The starting design is a nanobody of 122 residues, paired with a plasmid stabilization protein from Actinomycetes. The target sequence may represent a single domain of that protein.

Target sequence: MTVRLTDLAVRDLTEARDHYRAIGEGLESQLLDQLDRVVDRLITFPKGAPPVDGFPGVRRARMRQFPYGVFYRLDGDDILILRVVHTRRDAPELG

Starting design: QVQLQESGGGLVQAGGSLRLSCAASGTIHKFQAMGWYRQAPGKEREFVATINSGGSTNYADSVKGRFTISRDNAKNTVYLQMNSLKPEDTAVYYCAVLWLLASGNGPAVLYWGQGTQVTVSS

Structure prediction before any mutation:
Amino acid sequence: MTVRLTDLAVRDLTEARDHYRAIGEGLESQLLDQLDRVVDRLITFPKGAPPVDGFPGVRRARMRQFPYGVFYRLDGDDILILRVVHTRRDAPELG
Amino acid sequence: QVQLQESGGGLVQAGGSLRLSCAASGTIHKFQAMGWYRQAPGKEREFVATINSGGSTNYADSVKGRFTISRDNAKNTVYLQMNSLKPEDTAVYYCAVLWLLASGNGPAVLYWGQGTQVTVSS
């Protein structure tokens, strides 16, 4: 099972990384480590996160230590991360 | 946060070979790849090769068949074997960490190394 990111997910992650890099020492690294832990959970339990109402096939997994939801879809044996969105933002465009 | 240290550059005659190494300090995650870029004087930095954590590789057309990227996961190190070198391969070679994009439309570089000079004499 392979994990890949859309262009929008990369932009989301770059924005989050830059935000935490500016806030404090070590937070960028912690953010990326927590994304890796989400990826581990999704590889083990691909359907473990709740579906997103109104977006068939899309599920949302949460990061534990950061206020972000990881929106993803299953494409055969692959996990496609669509967006990584701050939990207090309006509904994201899923691309 | 990840530091990349290149080594193995130098001066070599055309037709010769060099092997570049890049050691990474820090974690390279499952959603990331490692690779090589190069920049000749007066030119833009260009893609050379990538390898993901599963061992899948991708190469620029200009180096296919001559260069081979490989990875030692235990040492957190990526290598570039450069054979049949040409004067146009002369450049500073940069190690990079990249996001794994579904689109395949080129890599989004997250971290750059400091670079190592490769000079190929005619």

At the outset, the nanobody has no reliably modelled position on the target. All structures and binding effects described here are computational estimates that only experiment could confirm. Residues are numbered sequentially along each chain, not by an antibody scheme. Each candidate is made from, and compared with, the best design so far, called the parent sequence.

## Candidate 1: position 100

Mutating L to V at position 100, in CDR3, renders the binder neither more nor less potent in the prediction. V100 lies against the target's R4 and forms a backbone hydrogen bond with its L5, as neighbouring β-strands do. The parent has no dependable pose for comparison, and the mutation is not kept.

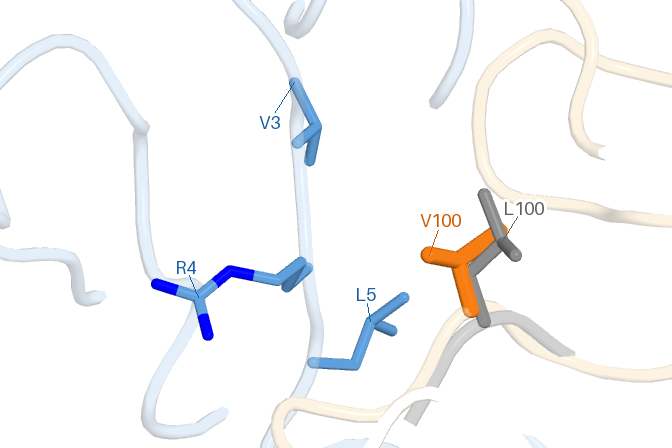
L to V at position 100 near target V3, R4 and L5, with the old side chain in gray, the new one in orange and target residues in blue. In every panel, a dashed line is a polar contact in that particular model; the text follows the consensus of the predictions, so the two can differ.

## Candidate 2: position 100

Under L to I at position 100, predicted affinity holds steady. Like valine, isoleucine rests on the target's R4 and pairs its backbone with L5. Both are β-branched and suit an extended chain, but neither is enough to displace the starting design.

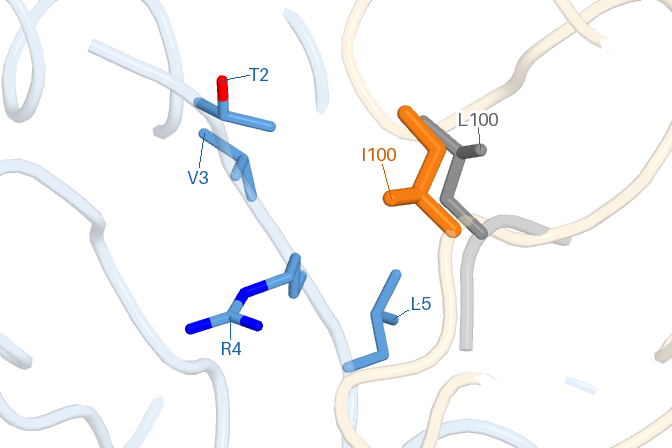
L to I at position 100, beside target T2, V3, R4 and L5.

## Candidate 3: positions 99 and 102

The form combining W to S at position 99 with A to Y at position 102 is predicted to perform worse than the parent sequence. CDR3 loses one aromatic side chain and gains another. Neither design has a trustworthy pose, so contacts cannot explain the decline, and neither mutation can be singled out.

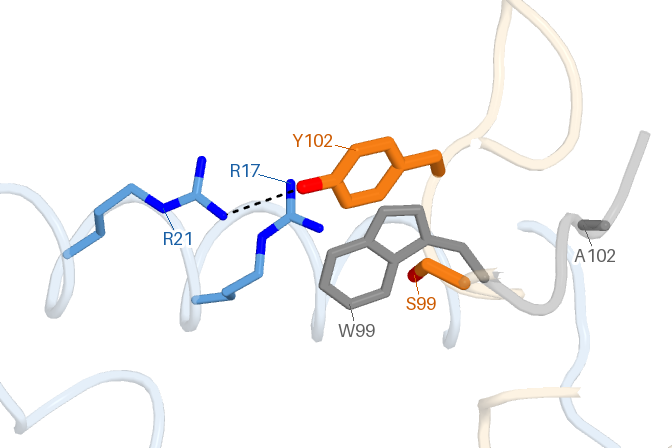
W to S at position 99 and A to Y at position 102, with target R17 and R21 and the old binder overlaid on the new pose.

## Candidate 4: position 52

Versus the parent sequence, the variant with N to T at position 52 is predicted to be an equally good binder. One small polar residue replaces another in CDR2, and the nanobody's placement stays uncertain. The starting design remains the parent.

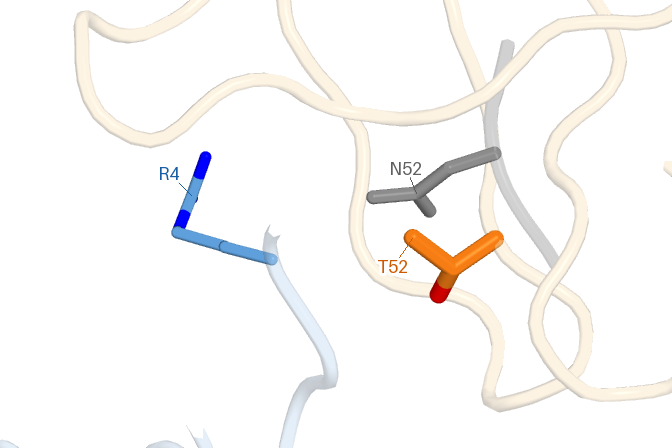
N to T at position 52, shown with target R4.

## Candidate 5: positions 100 and 103

Combining L to V at position 100 with S to N at position 103 leaves predicted potency about the same. Unlike V100 alone, this CDR3 pair yields no dependable pose, so there are no contacts to interpret. Neither mutation is retained.

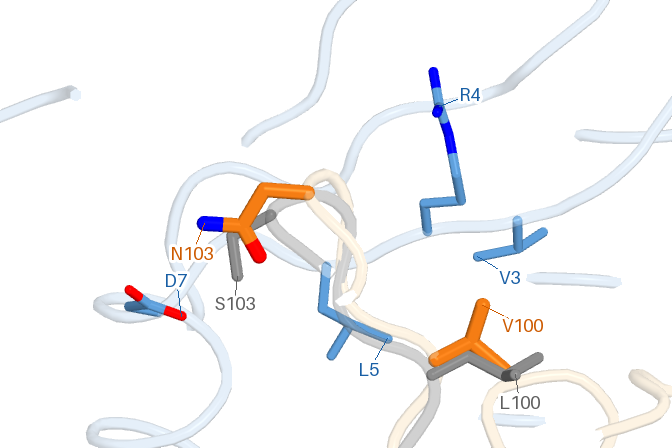
L to V at position 100 and S to N at position 103, with target V3, R4, L5 and D7.

## Candidate 6: position 110

Under L to D at position 110, predicted affinity goes up. The previously unsettled nanobody now has a defined pose, in which this CDR3 aspartate forms salt bridges with R17 and R21 on a target helix. Leucine offers these arginines no complementary charge, so the carboxylate plausibly helps anchor the binder. D110 is carried forward.

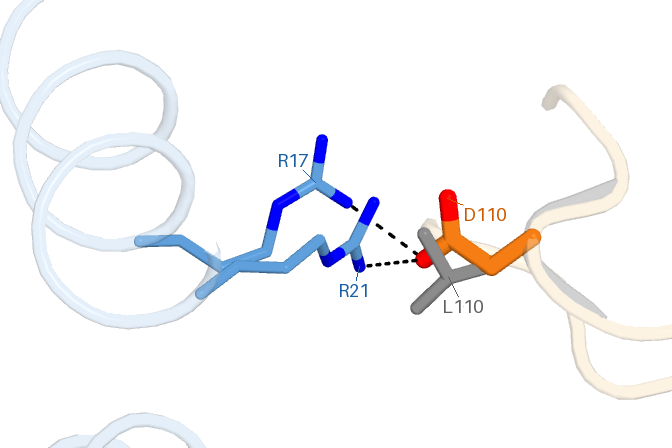
L to D at position 110, with target R17 and R21 and the old binder overlaid on the new pose.

## Candidate 7: position 29

With H to Y at position 29, the binder is predicted to perform better than the parent sequence. Both CDR1 rings lie against the target's helical L32, D33 and D36, but histidine hydrogen bonds to D36 and tyrosine to D33.

The pose also shifts. The binder's K30 trades packing against D36 for a salt bridge with it, while its F31 moves from the target's L5 and V39 to L32 and D36. The benefit may come from this whole rearrangement. Y29 joins the parent sequence.

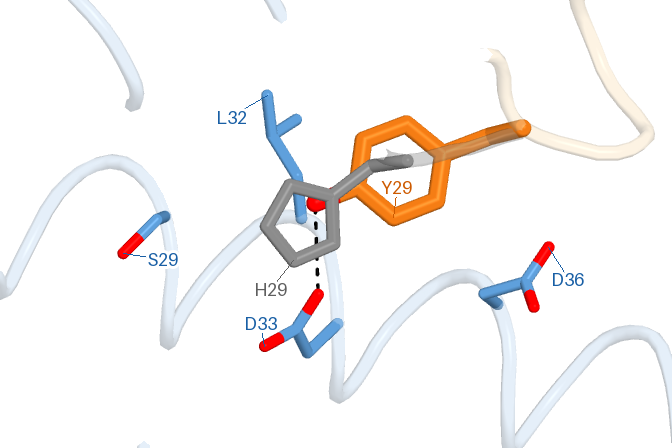
H to Y at position 29, beside target S29, L32, D33 and D36.

## Candidate 8: position 31

Versus the parent sequence, the variant with F to L at position 31 is predicted to be the weaker binder. In CDR1, phenylalanine touches the target's L32, L35 and D36, whereas leucine settles among V3, L5, L35 and V39.

These hydrophobic neighbours suit leucine, but the pose shifts. The binder loses the Y29 hydrogen bond to D33, the K30 salt bridge with D36 and the packing of W99 on V10. New contacts, including a hydrogen bond from W99 to the target's T14, apparently fail to compensate, and F31 stays.

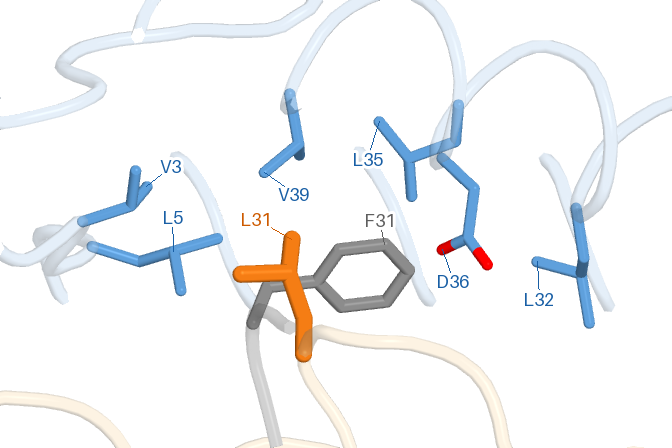
F to L at position 31, with target V3, L5, L32, L35, D36 and V39.

## Candidate 9: position 31

Mutating F to E at position 31 renders the binder far less potent in the prediction. The ring's contacts with the target's L32, L35 and D36 give way to an uncertain pose. A carboxylate is probably unwelcome in a largely hydrophobic site bordered by the acidic D36. The mutation is discarded.

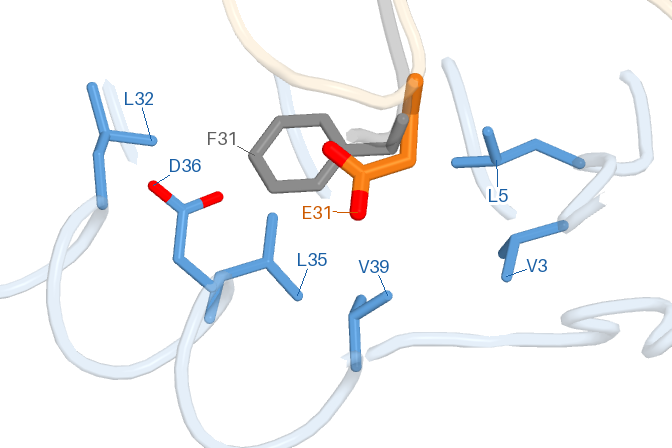
F to E at position 31, with target V3, L5, L32, L35, D36 and V39.

## Candidate 10: position 102

Under A to G at position 102, predicted affinity goes down sharply. In CDR3, alanine makes a backbone hydrogen bond with the target's L5, while glycine only grazes L5, D7 and V10. Glycine has the backbone groups needed for that bond, so its greater flexibility may be what undoes the pairing. A102 is retained.

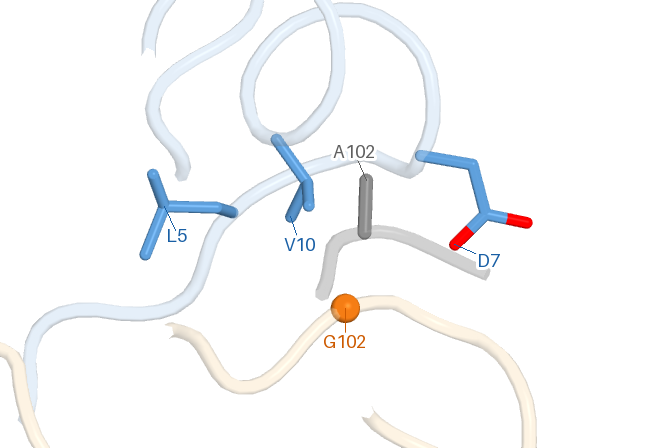
A to G at position 102, with target L5, D7 and V10 and the old binder overlaid on the new pose.

## Candidate 11: position 31

The form with F to H at position 31 is predicted to perform far worse than the parent sequence. Histidine keeps the contacts with the target's L32, L35 and D36 and adds hydrogen bonding to D36. However, the binder's Y29 loses its bond to D33, and K30 leaves V39. The cost of a polar ring beside leucines may outweigh the added bonding, and the parent is unchanged.

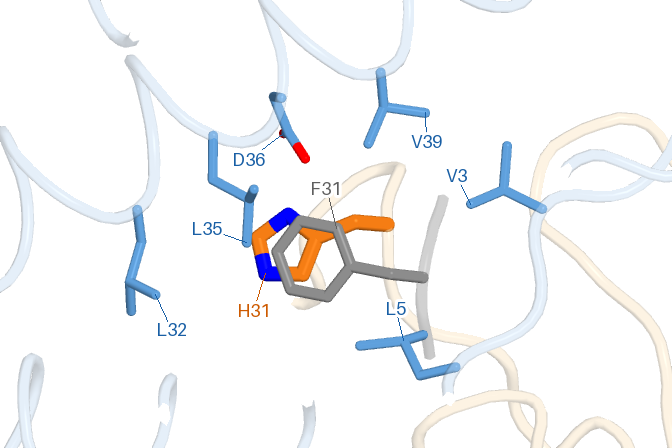
F to H at position 31, with target V3, L5, L32, L35, D36 and V39.

## Candidate 12: positions 31 and 100

Versus the parent sequence, the variant with F to L at position 31 and L to V at position 100 is predicted to be the stronger binder. In place of phenylalanine's contacts, L31 nestles among the target's V3, L5, L35 and V39, and this time reaches I81. V100 preserves the backbone bond with L5, against which the binder's W99 now packs. The Y29 hydrogen bond to D33 and the K30 salt bridge with D36 are again lost.

L31 alone is unfavourable on this same parent, and V100 alone is neutral in the starting design. The two therefore seem to cooperate, perhaps because valine seats CDR3 in a way that lets leucine fit more deeply. Both are carried forward.

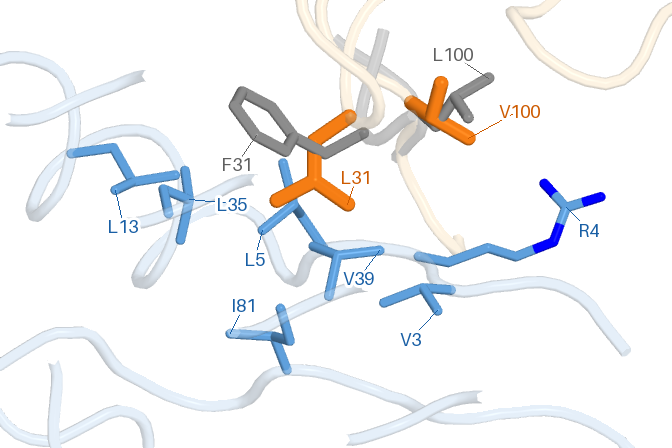
F to L at position 31 and L to V at position 100, with target V3, R4, L5, L13, L35, V39 and I81.

## Candidate 13: position 110

Mutating D to Y at position 110 renders the binder far less potent in the prediction. Aspartate forms a salt bridge with the target's R17, whereas tyrosine lies against R17 and L32 and hydrogen bonds to E28. Even the return of the Y29 bond to D33 and the K30 bridge to D36 does not rescue the design. Together with the leucine comparison, this suggests that negative charge matters more here than bulk. D110 stays.

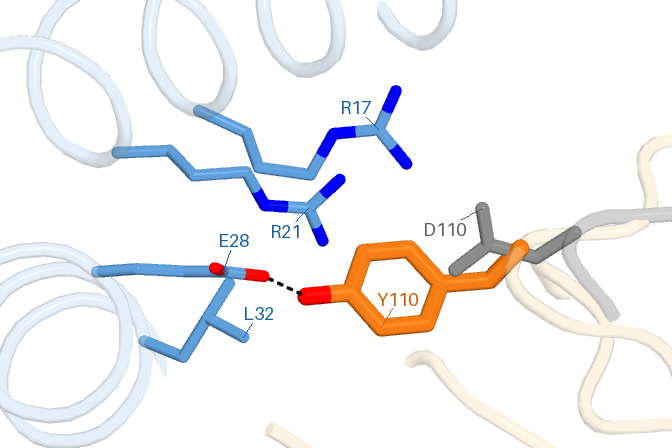
D to Y at position 110, beside target R17, R21, E28 and L32.

## Candidate 14: position 101

Under L to H at position 101, predicted affinity goes down. The backbone of this CDR3 leucine hydrogen bonds to the target's R4, but histidine loses that bond and only brushes L5. The binder's L31 also leaves I81, and W99 exchanges packing on L5 for a hydrogen bond to T14. A polar ring appears to loosen the hydrophobic fit, and the mutation is dropped.

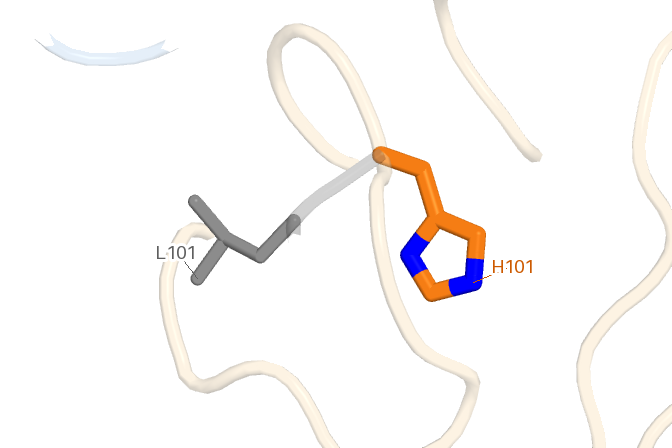
L to H at position 101, with the old binder overlaid on the new pose and no target residue near enough to draw.

## Candidate 15: position 101

The form with L to M at position 101 is predicted to perform better than the parent sequence. Methionine keeps the backbone bond to the target's R4 and adds packing against L5, T6, D7 and V10, where a strand leads into a helix. Its flexible, unbranched side chain probably follows this surface better than leucine does.

Nearby, the binder's A102 now touches L80, while N105 rests on T6 and hydrogen bonds to the backbone of D7. M101 enters the parent sequence.

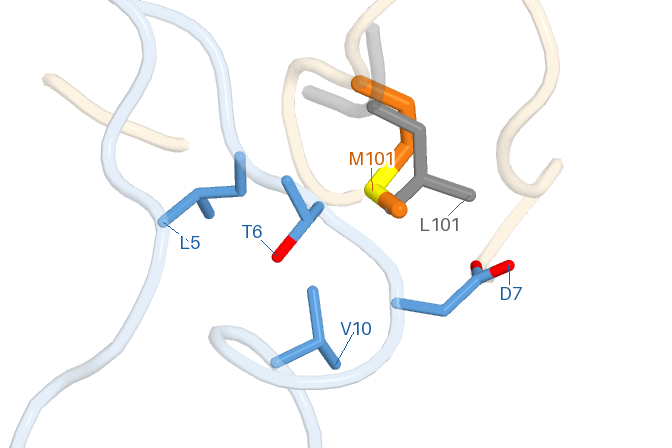
L to M at position 101, beside target L5, T6, D7 and V10.

## Candidate 16: position 106

Versus the parent sequence, the variant with G to N at position 106 is predicted to be much the weaker binder. The CDR3 glycine hydrogen bonds through its backbone to the target's D7, whereas asparagine makes no lasting contact. As the pose shifts, the binder's L31 loses I81, and W99 moves from L5 toward L13, T14 and R17. The loop may need glycine's small size or conformational freedom, and G106 is kept.

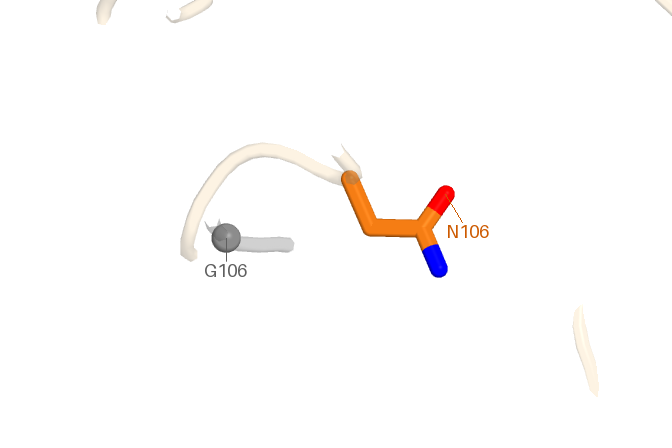
G to N at position 106, with the old binder overlaid on the new pose and no target residue near enough to draw.

## The final design and what the target favours

Candidate 15 is the best overall. It carries H to Y at position 29, F to L at 31, L to V at 100, L to M at 101 and L to D at 110. It is predicted to bind far better than the starting design, with a confidently modelled interface.

Final design: QVQLQESGGGLVQAGGSLRLSCAASGTIYKLQAMGWYRQAPGKEREFVATINSGGSTNYADSVKGRFTISRDNAKNTVYLQMNSLKPEDTAVYYCAVLWVMASGNGPAVDYWGQGTQVTVSS

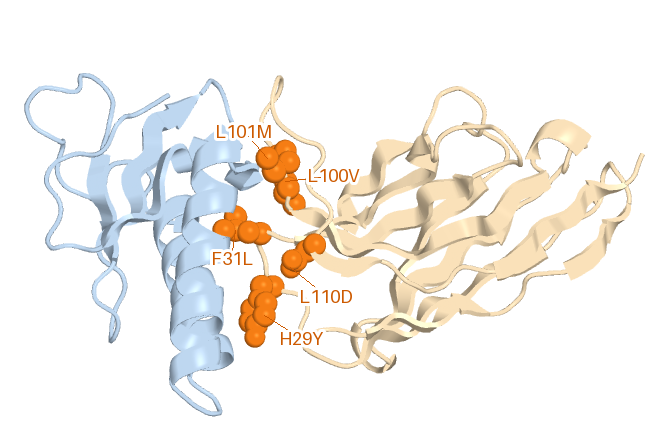
The final complex, with the target in pale blue, the binder in pale orange and side chains that differ from the start as orange spheres.

The predictions favour a CDR3 that runs along the target's first strand. The binder's V100 and A102 pair with the backbone of L5, and G106 bonds to D7. A flexible hydrophobic side chain suits position 101, with methionine covering the stretch from L5 to V10. W99 also packs on L5 and V10, although its contribution is not tested alone.

In CDR1, the favoured residues are tyrosine at position 29, against the target's L32, D33 and D36, and a hydrophobic side chain at 31. Leucine there fits among V3, L5, L35, V39 and I81, but is preferred to phenylalanine only alongside V100. Charged contacts flank this core: the binder's K30 pairs with D40, despite lying near the like-charged R37, and position 110 favours an acidic residue facing R17.

The predictions disfavour glutamate or histidine at binder position 31, histidine at 101, glycine at 102, asparagine in place of G106, and leucine or tyrosine in place of D110. Here, additional contacts are a poor substitute for matched charge, hydrophobic fit and intact backbone pairing.